Researcher: The target is a HEAT repeat protein from Planctomycetota, possibly one domain of a longer chain.
Target sequence: MTVDQLVKELLSDEPTRRLTAADDLSRRGPEALPATAALVQACSDPALRDLCVGALEELGPPPTDQLPQLAELAKVKQLDVAYWAATLLGRAGSAAAAYAGVLEDLAGDASTPEAVRNRAAWALRKVRSN
Starting binder, the first parent sequence: FDPISRAVYEEMRERAENAGVPLRPKIVFEAARYRTILQHGFDADDPELLARAERIAEIVMAERRAELRRRGLLQ
The structures we discuss and every effect on binding are computed predictions, not measurements.
The first step makes two mutations in the binder: phenylalanine in place of Arg24, in a loop, and valine in place of Arg35, on helix 2. What happens?

Modeller: The pair is predicted to be strongly deleterious, so the parent sequence stays. In the parent, Arg24 hydrogen-bonds to the backbone of the target's Ser26, lies against its Arg27 and forms a salt bridge with its Glu58. Arg35 forms a salt bridge with the target's Asp50. Both replacements are uncharged, so the likely cost is the lost pairing with acidic residues, though the two can't be separated. The double mutant has no reliable modelled position.

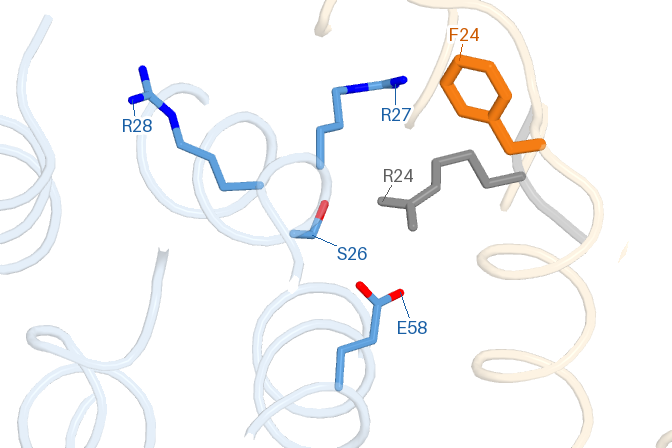
Phenylalanine (orange) in place of the binder's Arg24 (gray), laid onto the earlier pose, with the target's Ser26, Arg27, Arg28 and Glu58 in blue. The close-ups each come from a single predicted structure, whose polar contacts are dashed; only those that persist from model to model count as bonds in the text.

Researcher: Next, on the same parent, valine in place of Tyr34, on helix 2.

Modeller: Far behind in the prediction; the parent is unchanged. Tyr34 packs against the target's Arg49, Val53, Asp80, Tyr83 and Trp84, and hydrogen-bonds to Asp80. Valine is smaller, with neither a ring nor a hydroxyl, so it probably can't replace those contacts. Its own placement is too uncertain to read.

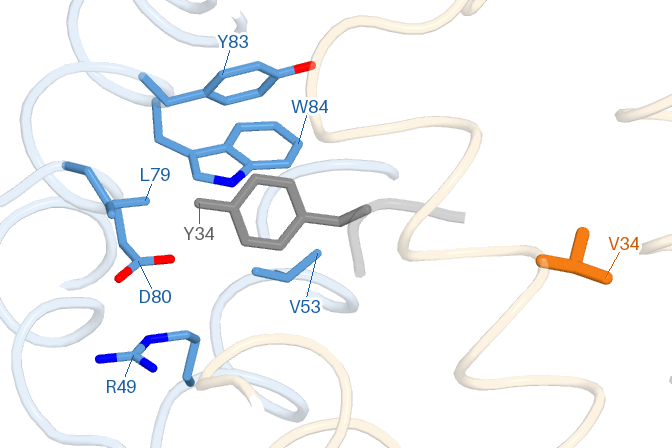
Valine in place of the binder's Tyr34, laid onto the earlier pose, near the target's Arg49, Val53, Leu79, Asp80, Tyr83 and Trp84.

Researcher: The next step pairs glutamine in place of Tyr34 with lysine in place of Arg35.

Modeller: This is expected to be a much weaker binder, and the parent sequence is kept. Glutamine is polar but not aromatic, which may suit the target's Tyr83 and Trp84 poorly. Lysine keeps the positive charge that Arg35 offers the target's Asp50, yet the pair still fails. Which mutation does more harm is unknown, and no trustworthy new contacts are available.

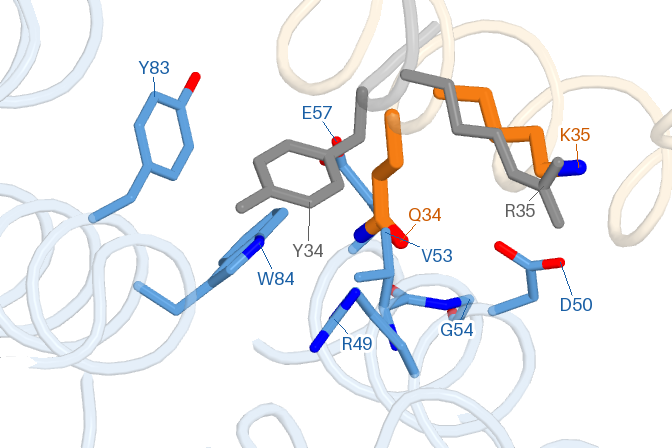
Glutamine in place of Tyr34 and lysine in place of Arg35, laid onto the earlier pose, near the target's Arg49, Asp50, Val53, Gly54, Glu57, Tyr83 and Trp84.

Researcher: What about arginine in place of Tyr34, alone?

Modeller: Strongly deleterious, by the prediction, so nothing is carried forward. The tyrosine sits among the target's aromatic residues but also beside its Arg49. Arginine brings a positive charge near that one and gives up the aromatic ring, a plausible reason for the loss. The model doesn't settle on a position for it.

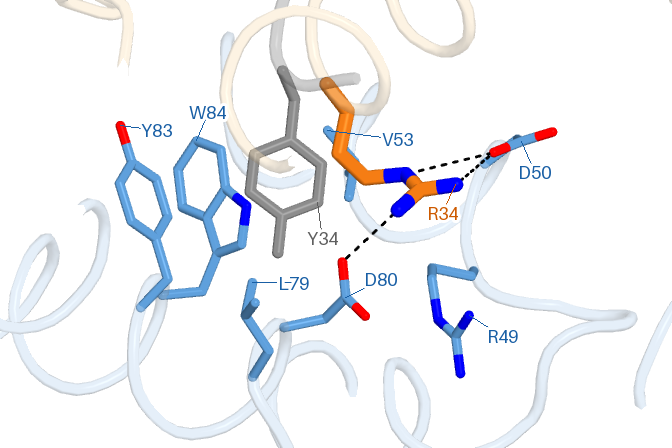
Arginine in place of the binder's Tyr34, near the target's Arg49, Asp50, Val53, Leu79, Asp80, Tyr83 and Trp84.

Researcher: Then glutamine in place of Arg24, together with phenylalanine in place of Tyr34.

Modeller: The double mutant comes out far behind, and the parent sequence stands. Glutamine removes the charge that Arg24 uses with the target's Glu58; phenylalanine keeps the ring of Tyr34 but not the hydroxyl, and so not the hydrogen bond to Asp80. Either loss could matter, and this step can't divide the blame. Again the pose is unclear.

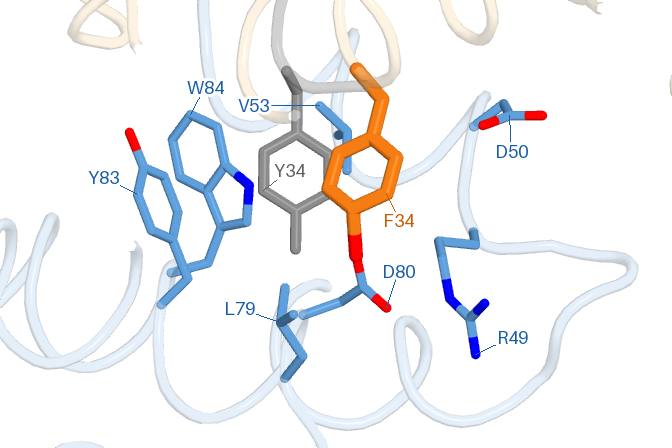
Phenylalanine in place of the binder's Tyr34, near the target's Arg49, Asp50, Val53, Leu79, Asp80, Tyr83 and Trp84.

Researcher: Moving to helix 3: arginine in place of the binder's Glu58.

Modeller: This one is predicted to be beneficial, and it becomes the new parent sequence. Position 58 of the binder has no steady contact with the target before or after. The changes are elsewhere: the binder's Arg24 gains a salt bridge with the target's Asp23 but loses its hydrogen bond to the Ser26 backbone, Val21 shifts from the target's Arg27 to Asp23, Lys26 now lies against Glu58, and Glu11 no longer sits near the like-charged Asp50. How a distant mutation brings this about isn't explained by the contacts.

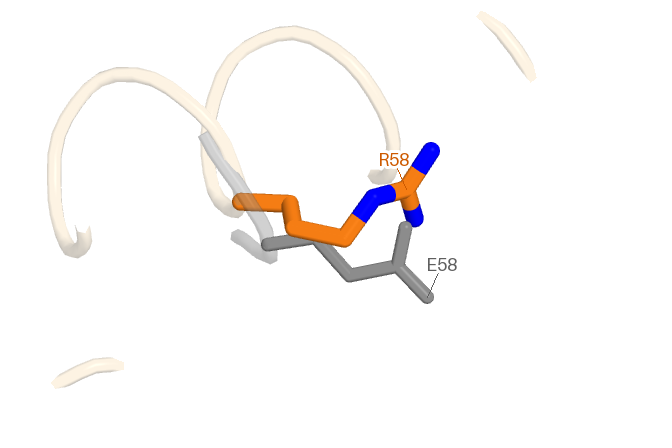
Arginine in place of the binder's Glu58, with the old binder laid onto the new pose; no target residue is close enough to be drawn.

Researcher: On that new parent, glutamate in place of Ala31, on helix 2.

Modeller: Much weaker binding is expected, so the parent stays. Ala31 rests against the target's Asp50. Glutamate is larger and carries the same negative charge as that aspartate, so crowding, repulsion or both may be at work. The mutant's position can't be modelled with confidence.

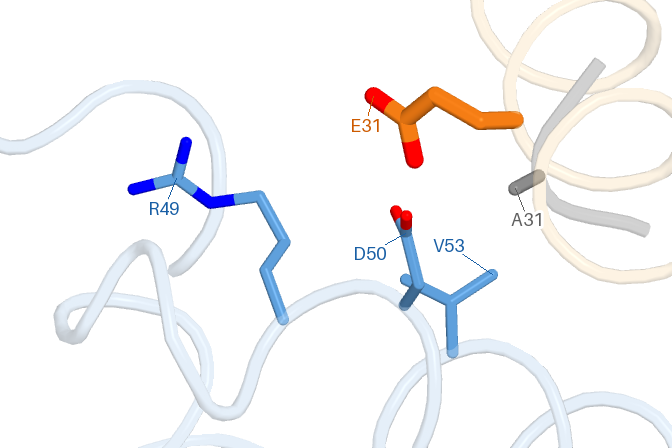
Glutamate in place of the binder's Ala31, laid onto the earlier pose, near the target's Arg49, Asp50 and Val53.

Researcher: And lysine at the same position, in place of Ala31?

Modeller: It also falls far behind in the prediction and is not kept. Lysine's charge is opposite to that of the target's Asp50, so repulsion from it can't be the whole story. Size is the reason that fits both mutations: a long side chain may not fit where alanine does. There is no dependable pose to confirm it.

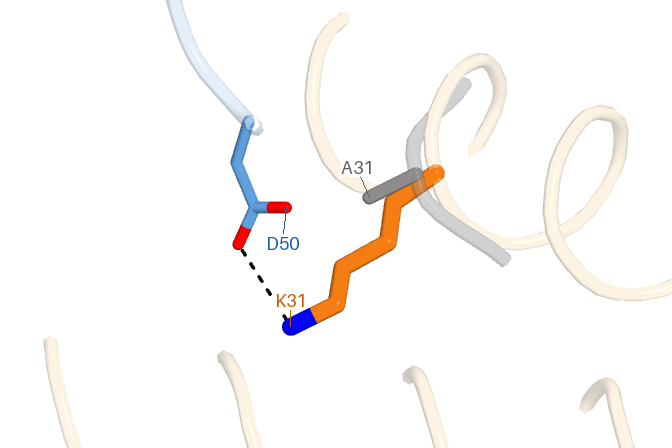
Lysine in place of the binder's Ala31, near the target's Asp50.

Researcher: Next, leucine in place of Tyr34 with valine in place of Leu38, both on helix 2.

Modeller: The prediction is strongly deleterious, and the parent sequence is unchanged. Tyr34 packs on the target's Val53, Asp80, Tyr83 and Trp84 and hydrogen-bonds to Asp80; Leu38 packs on the target's Leu79. Leucine is greasy but can't make that hydrogen bond, and valine is a smaller version of Leu38. The two effects remain tangled, with no clear placement for either.

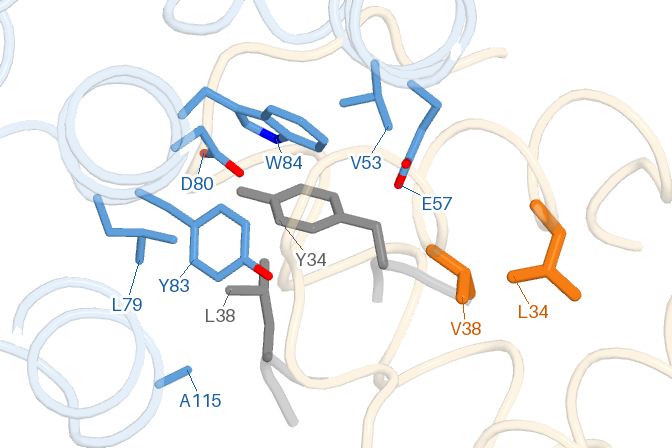
Leucine in place of Tyr34 and valine in place of Leu38, laid onto the earlier pose, near the target's Val53, Glu57, Leu79, Asp80, Tyr83, Trp84 and Ala115.

Researcher: Valine in place of Tyr34 again, this time on the parent carrying Arg58.

Modeller: Still far behind, so it is dropped. The change on helix 3 doesn't make valine acceptable. As before, the likely problem is the loss of both the ring against Tyr83 and Trp84 and the hydroxyl near Asp80, though the new side chain isn't confidently placed.

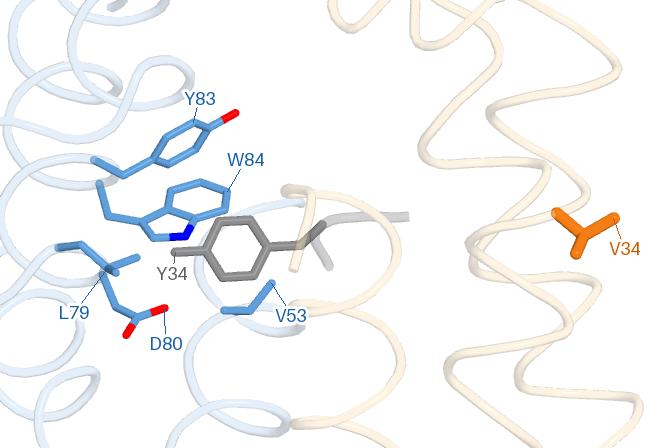
Valine in place of the binder's Tyr34, laid onto the earlier pose, near the target's Val53, Leu79, Asp80, Tyr83 and Trp84.

Researcher: Now two on helix 2: leucine in place of Glu30 and glutamine in place of Arg35.

Modeller: The pair is expected to be a far stronger binder and becomes the parent sequence. Glu30 packs on the target's Glu57 despite their like charges; Leu30 removes that clash of charge and packs on both Gly54 and Glu57. Gln35 gives up the salt bridge with the target's Asp50 and has no steady contact of its own. Leu23 of the binder also gains packing on the target's Leu51. Relief of repulsion at position 30 is a reasonable guess, but the credit belongs to the pair.

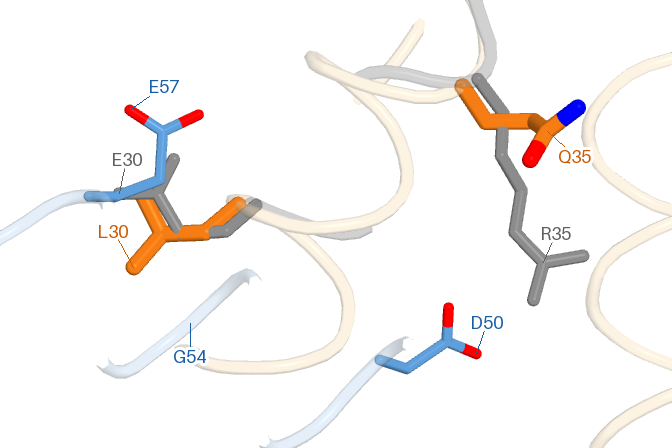
Leucine in place of Glu30 and glutamine in place of Arg35, near the target's Asp50, Gly54 and Glu57.

Researcher: Back on helix 3, aspartate in place of the binder's Leu50.

Modeller: It comes out ahead in the prediction and is carried forward. The binder's position 50 doesn't steadily touch the target with either residue. Elsewhere, Tyr34 now packs on the target's Arg49 too, and Gln35 hydrogen-bonds to that same arginine. Those gains accompany the improvement, but the contacts don't show how position 50 causes them.

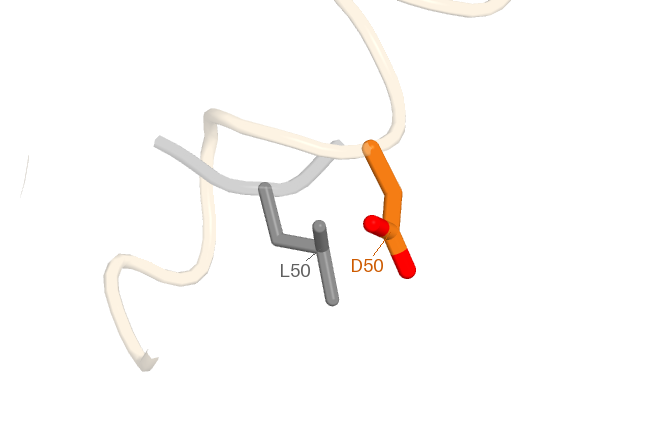
Aspartate in place of the binder's Leu50, with the old binder laid onto the new pose; no target residue is close enough to be drawn.

Researcher: With that as parent, leucine in place of Lys26, on helix 2.

Modeller: Strongly deleterious in the prediction; the parent remains. Lys26 forms a salt bridge with the target's Glu58, and uncharged leucine can't. That lost pairing is the simplest explanation, although the mutant's pose is not well defined.

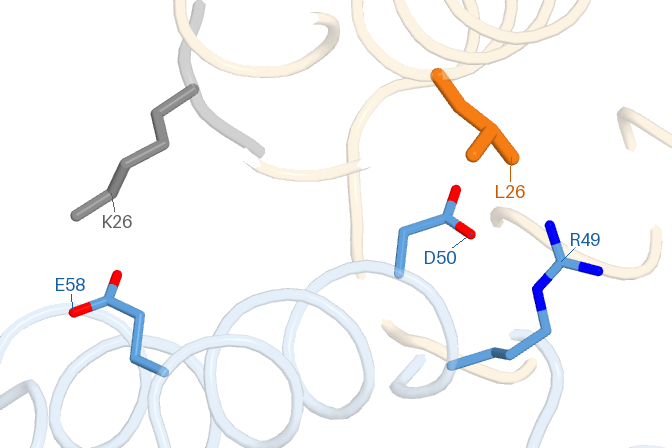
Leucine in place of the binder's Lys26, laid onto the earlier pose, near the target's Arg49, Asp50 and Glu58.

Researcher: Phenylalanine in place of Tyr34, by itself this time.

Modeller: Binding is expected to be much weaker, and the parent sequence is kept. This isolates the hydroxyl, since the ring is retained. Losing the hydrogen bond to the target's Asp80 is the probable cost, at least on this parent. No confident position is found for the phenylalanine.

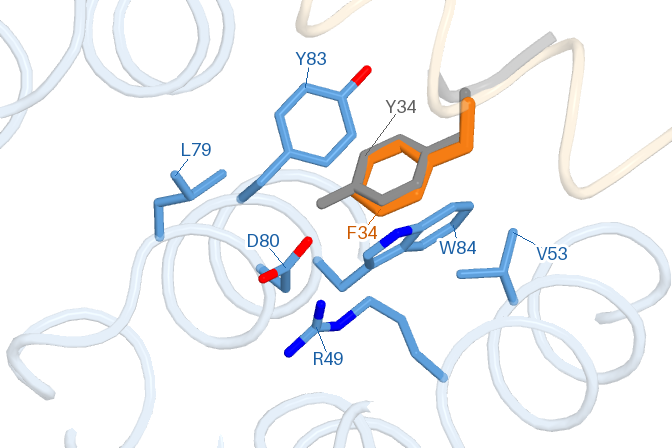
Phenylalanine in place of the binder's Tyr34, near the target's Arg49, Val53, Leu79, Asp80, Tyr83 and Trp84.

Researcher: Next, proline in place of Lys26 with lysine in place of Arg33.

Modeller: Far behind, by the prediction, and not adopted. Lys26 pairs with the target's Glu58 and Arg33 with its Glu57. Proline abolishes the first charge, while lysine at 33 preserves the second, so the loss at 26 is the likelier culprit without being proven. The modelled pose is unreliable.

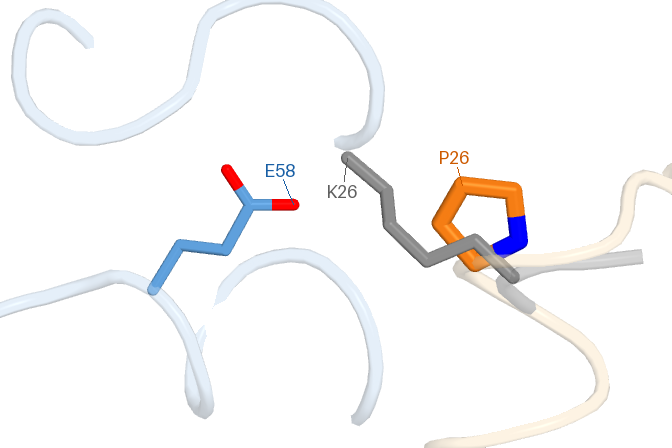
Proline in place of the binder's Lys26, laid onto the earlier pose, near the target's Glu58.

Researcher: On helix 1, tyrosine in place of Met12.

Modeller: A strongly deleterious prediction, so the parent stands. Here the new contacts are visible: Met12 only grazes the target's Asp50, whereas Tyr12 packs on it and hydrogen-bonds to it. Meanwhile, the binder's Leu23 loses its packing on the target's Leu51. That lost nonpolar contact may contribute, but it hardly seems enough to explain so large a drop.

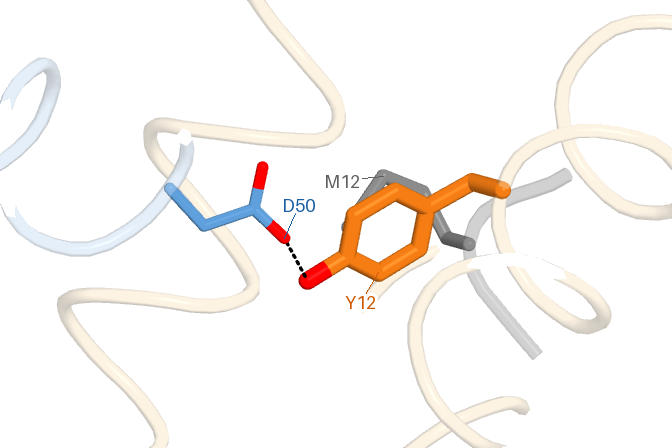
Tyrosine in place of the binder's Met12, near the target's Asp50.

Researcher: Then tyrosine in place of Leu30, combined with phenylalanine in place of Tyr34.

Modeller: The combination is predicted to be neutral, and the parent sequence is retained. Tyr30 keeps Leu30's packing on the target's Gly54 and Glu57 and adds Glu58. Phe34 keeps all the packing of Tyr34 but loses the hydrogen bond to Asp80. The extra packing may offset that loss, though the contacts don't prove it.

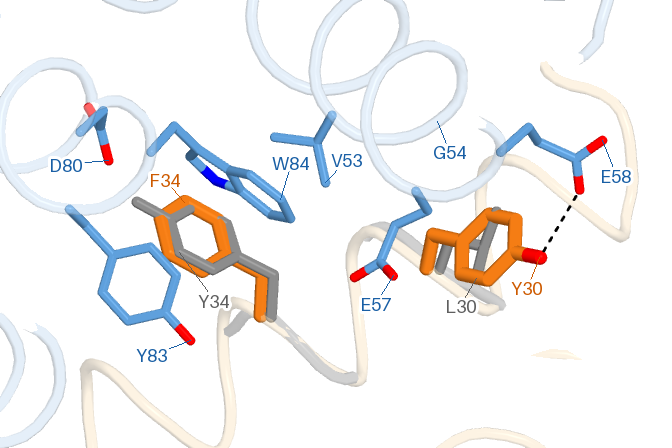
Tyrosine in place of Leu30 and phenylalanine in place of Tyr34, near the target's Val53, Gly54, Glu57, Glu58, Asp80, Tyr83 and Trp84.

Researcher: And tyrosine in place of Leu30 alone, with Tyr34 left intact?

Modeller: No real difference is predicted, so the parent sequence remains. Tyr30 again reaches the target's Glu58 as well as Gly54 and Glu57. Both side chains offer a nonpolar surface, which probably explains why they serve equally well.

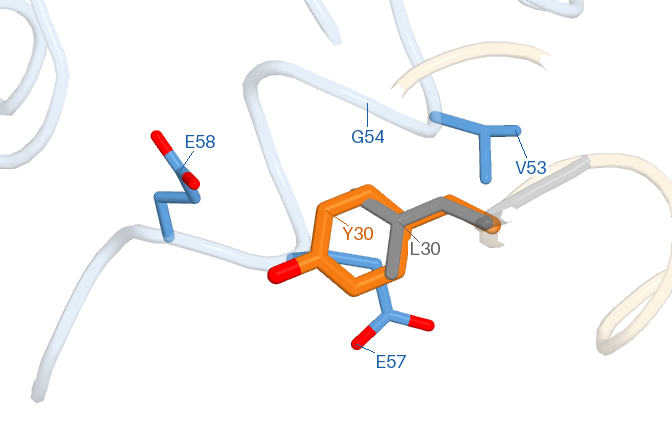
Tyrosine in place of the binder's Leu30, near the target's Val53, Gly54, Glu57 and Glu58.

Researcher: Which sequence comes out best overall?

Modeller: The parent left after the aspartate step, carrying Leu30, Gln35, Asp50 and Arg58. It is expected to be a far stronger binder than the starting design, with a confidently modelled interface.
Final binder: FDPISRAVYEEMRERAENAGVPLRPKIVFLAARYQTILQHGFDADDPELDARAERIARIVMAERRAELRRRGLLQ

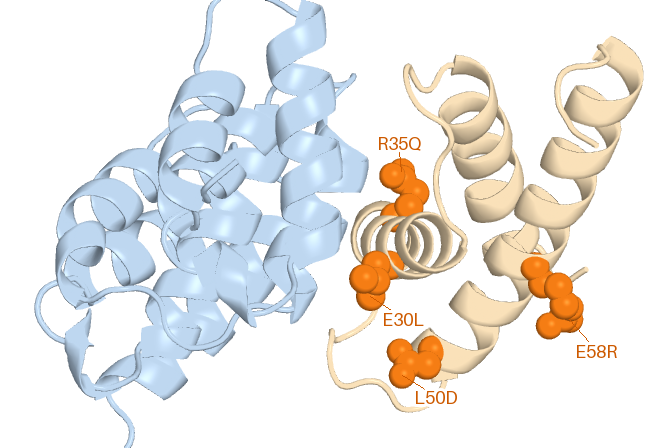
The whole final complex, with the target pale blue, the binder pale orange and the side chains that differ from the start as orange spheres.

Researcher: So what does this target want from a binder?

Modeller: The predictions favor helix 2 as the core of the interface. Position 34 wants tyrosine: a ring for the target's Val53, Tyr83 and Trp84, and a hydroxyl for Asp80. Phenylalanine is tolerated only alongside Tyr30; valine and arginine fail alone, and glutamine and leucine fail in pairs.

Around it, the target's acidic patch favors positive charge. Lys26 pairs with Glu58, and losing it to leucine is costly. Arg33 pairs with Glu57, though its one replacement comes in a pair. Arg24 is probably worth keeping for Ser26 and Arg27, but it too is tested only in pairs. Position 30 suits leucine or tyrosine; glutamate there faces like charge. Position 31 should stay small, as both long charged side chains fail.

Nonpolar Val21, Leu23 and Ile27 suit the target's Leu51, and Leu38 suits its Leu79. At position 35, glutamine can reach the target's Arg49, but its benefit is known only together with Leu30. Avoid tyrosine at position 12, even though it gains contacts. Finally, helix 3 matters without touching the target: Arg58 and Asp50 on the binder are both favored, for reasons the contacts leave open.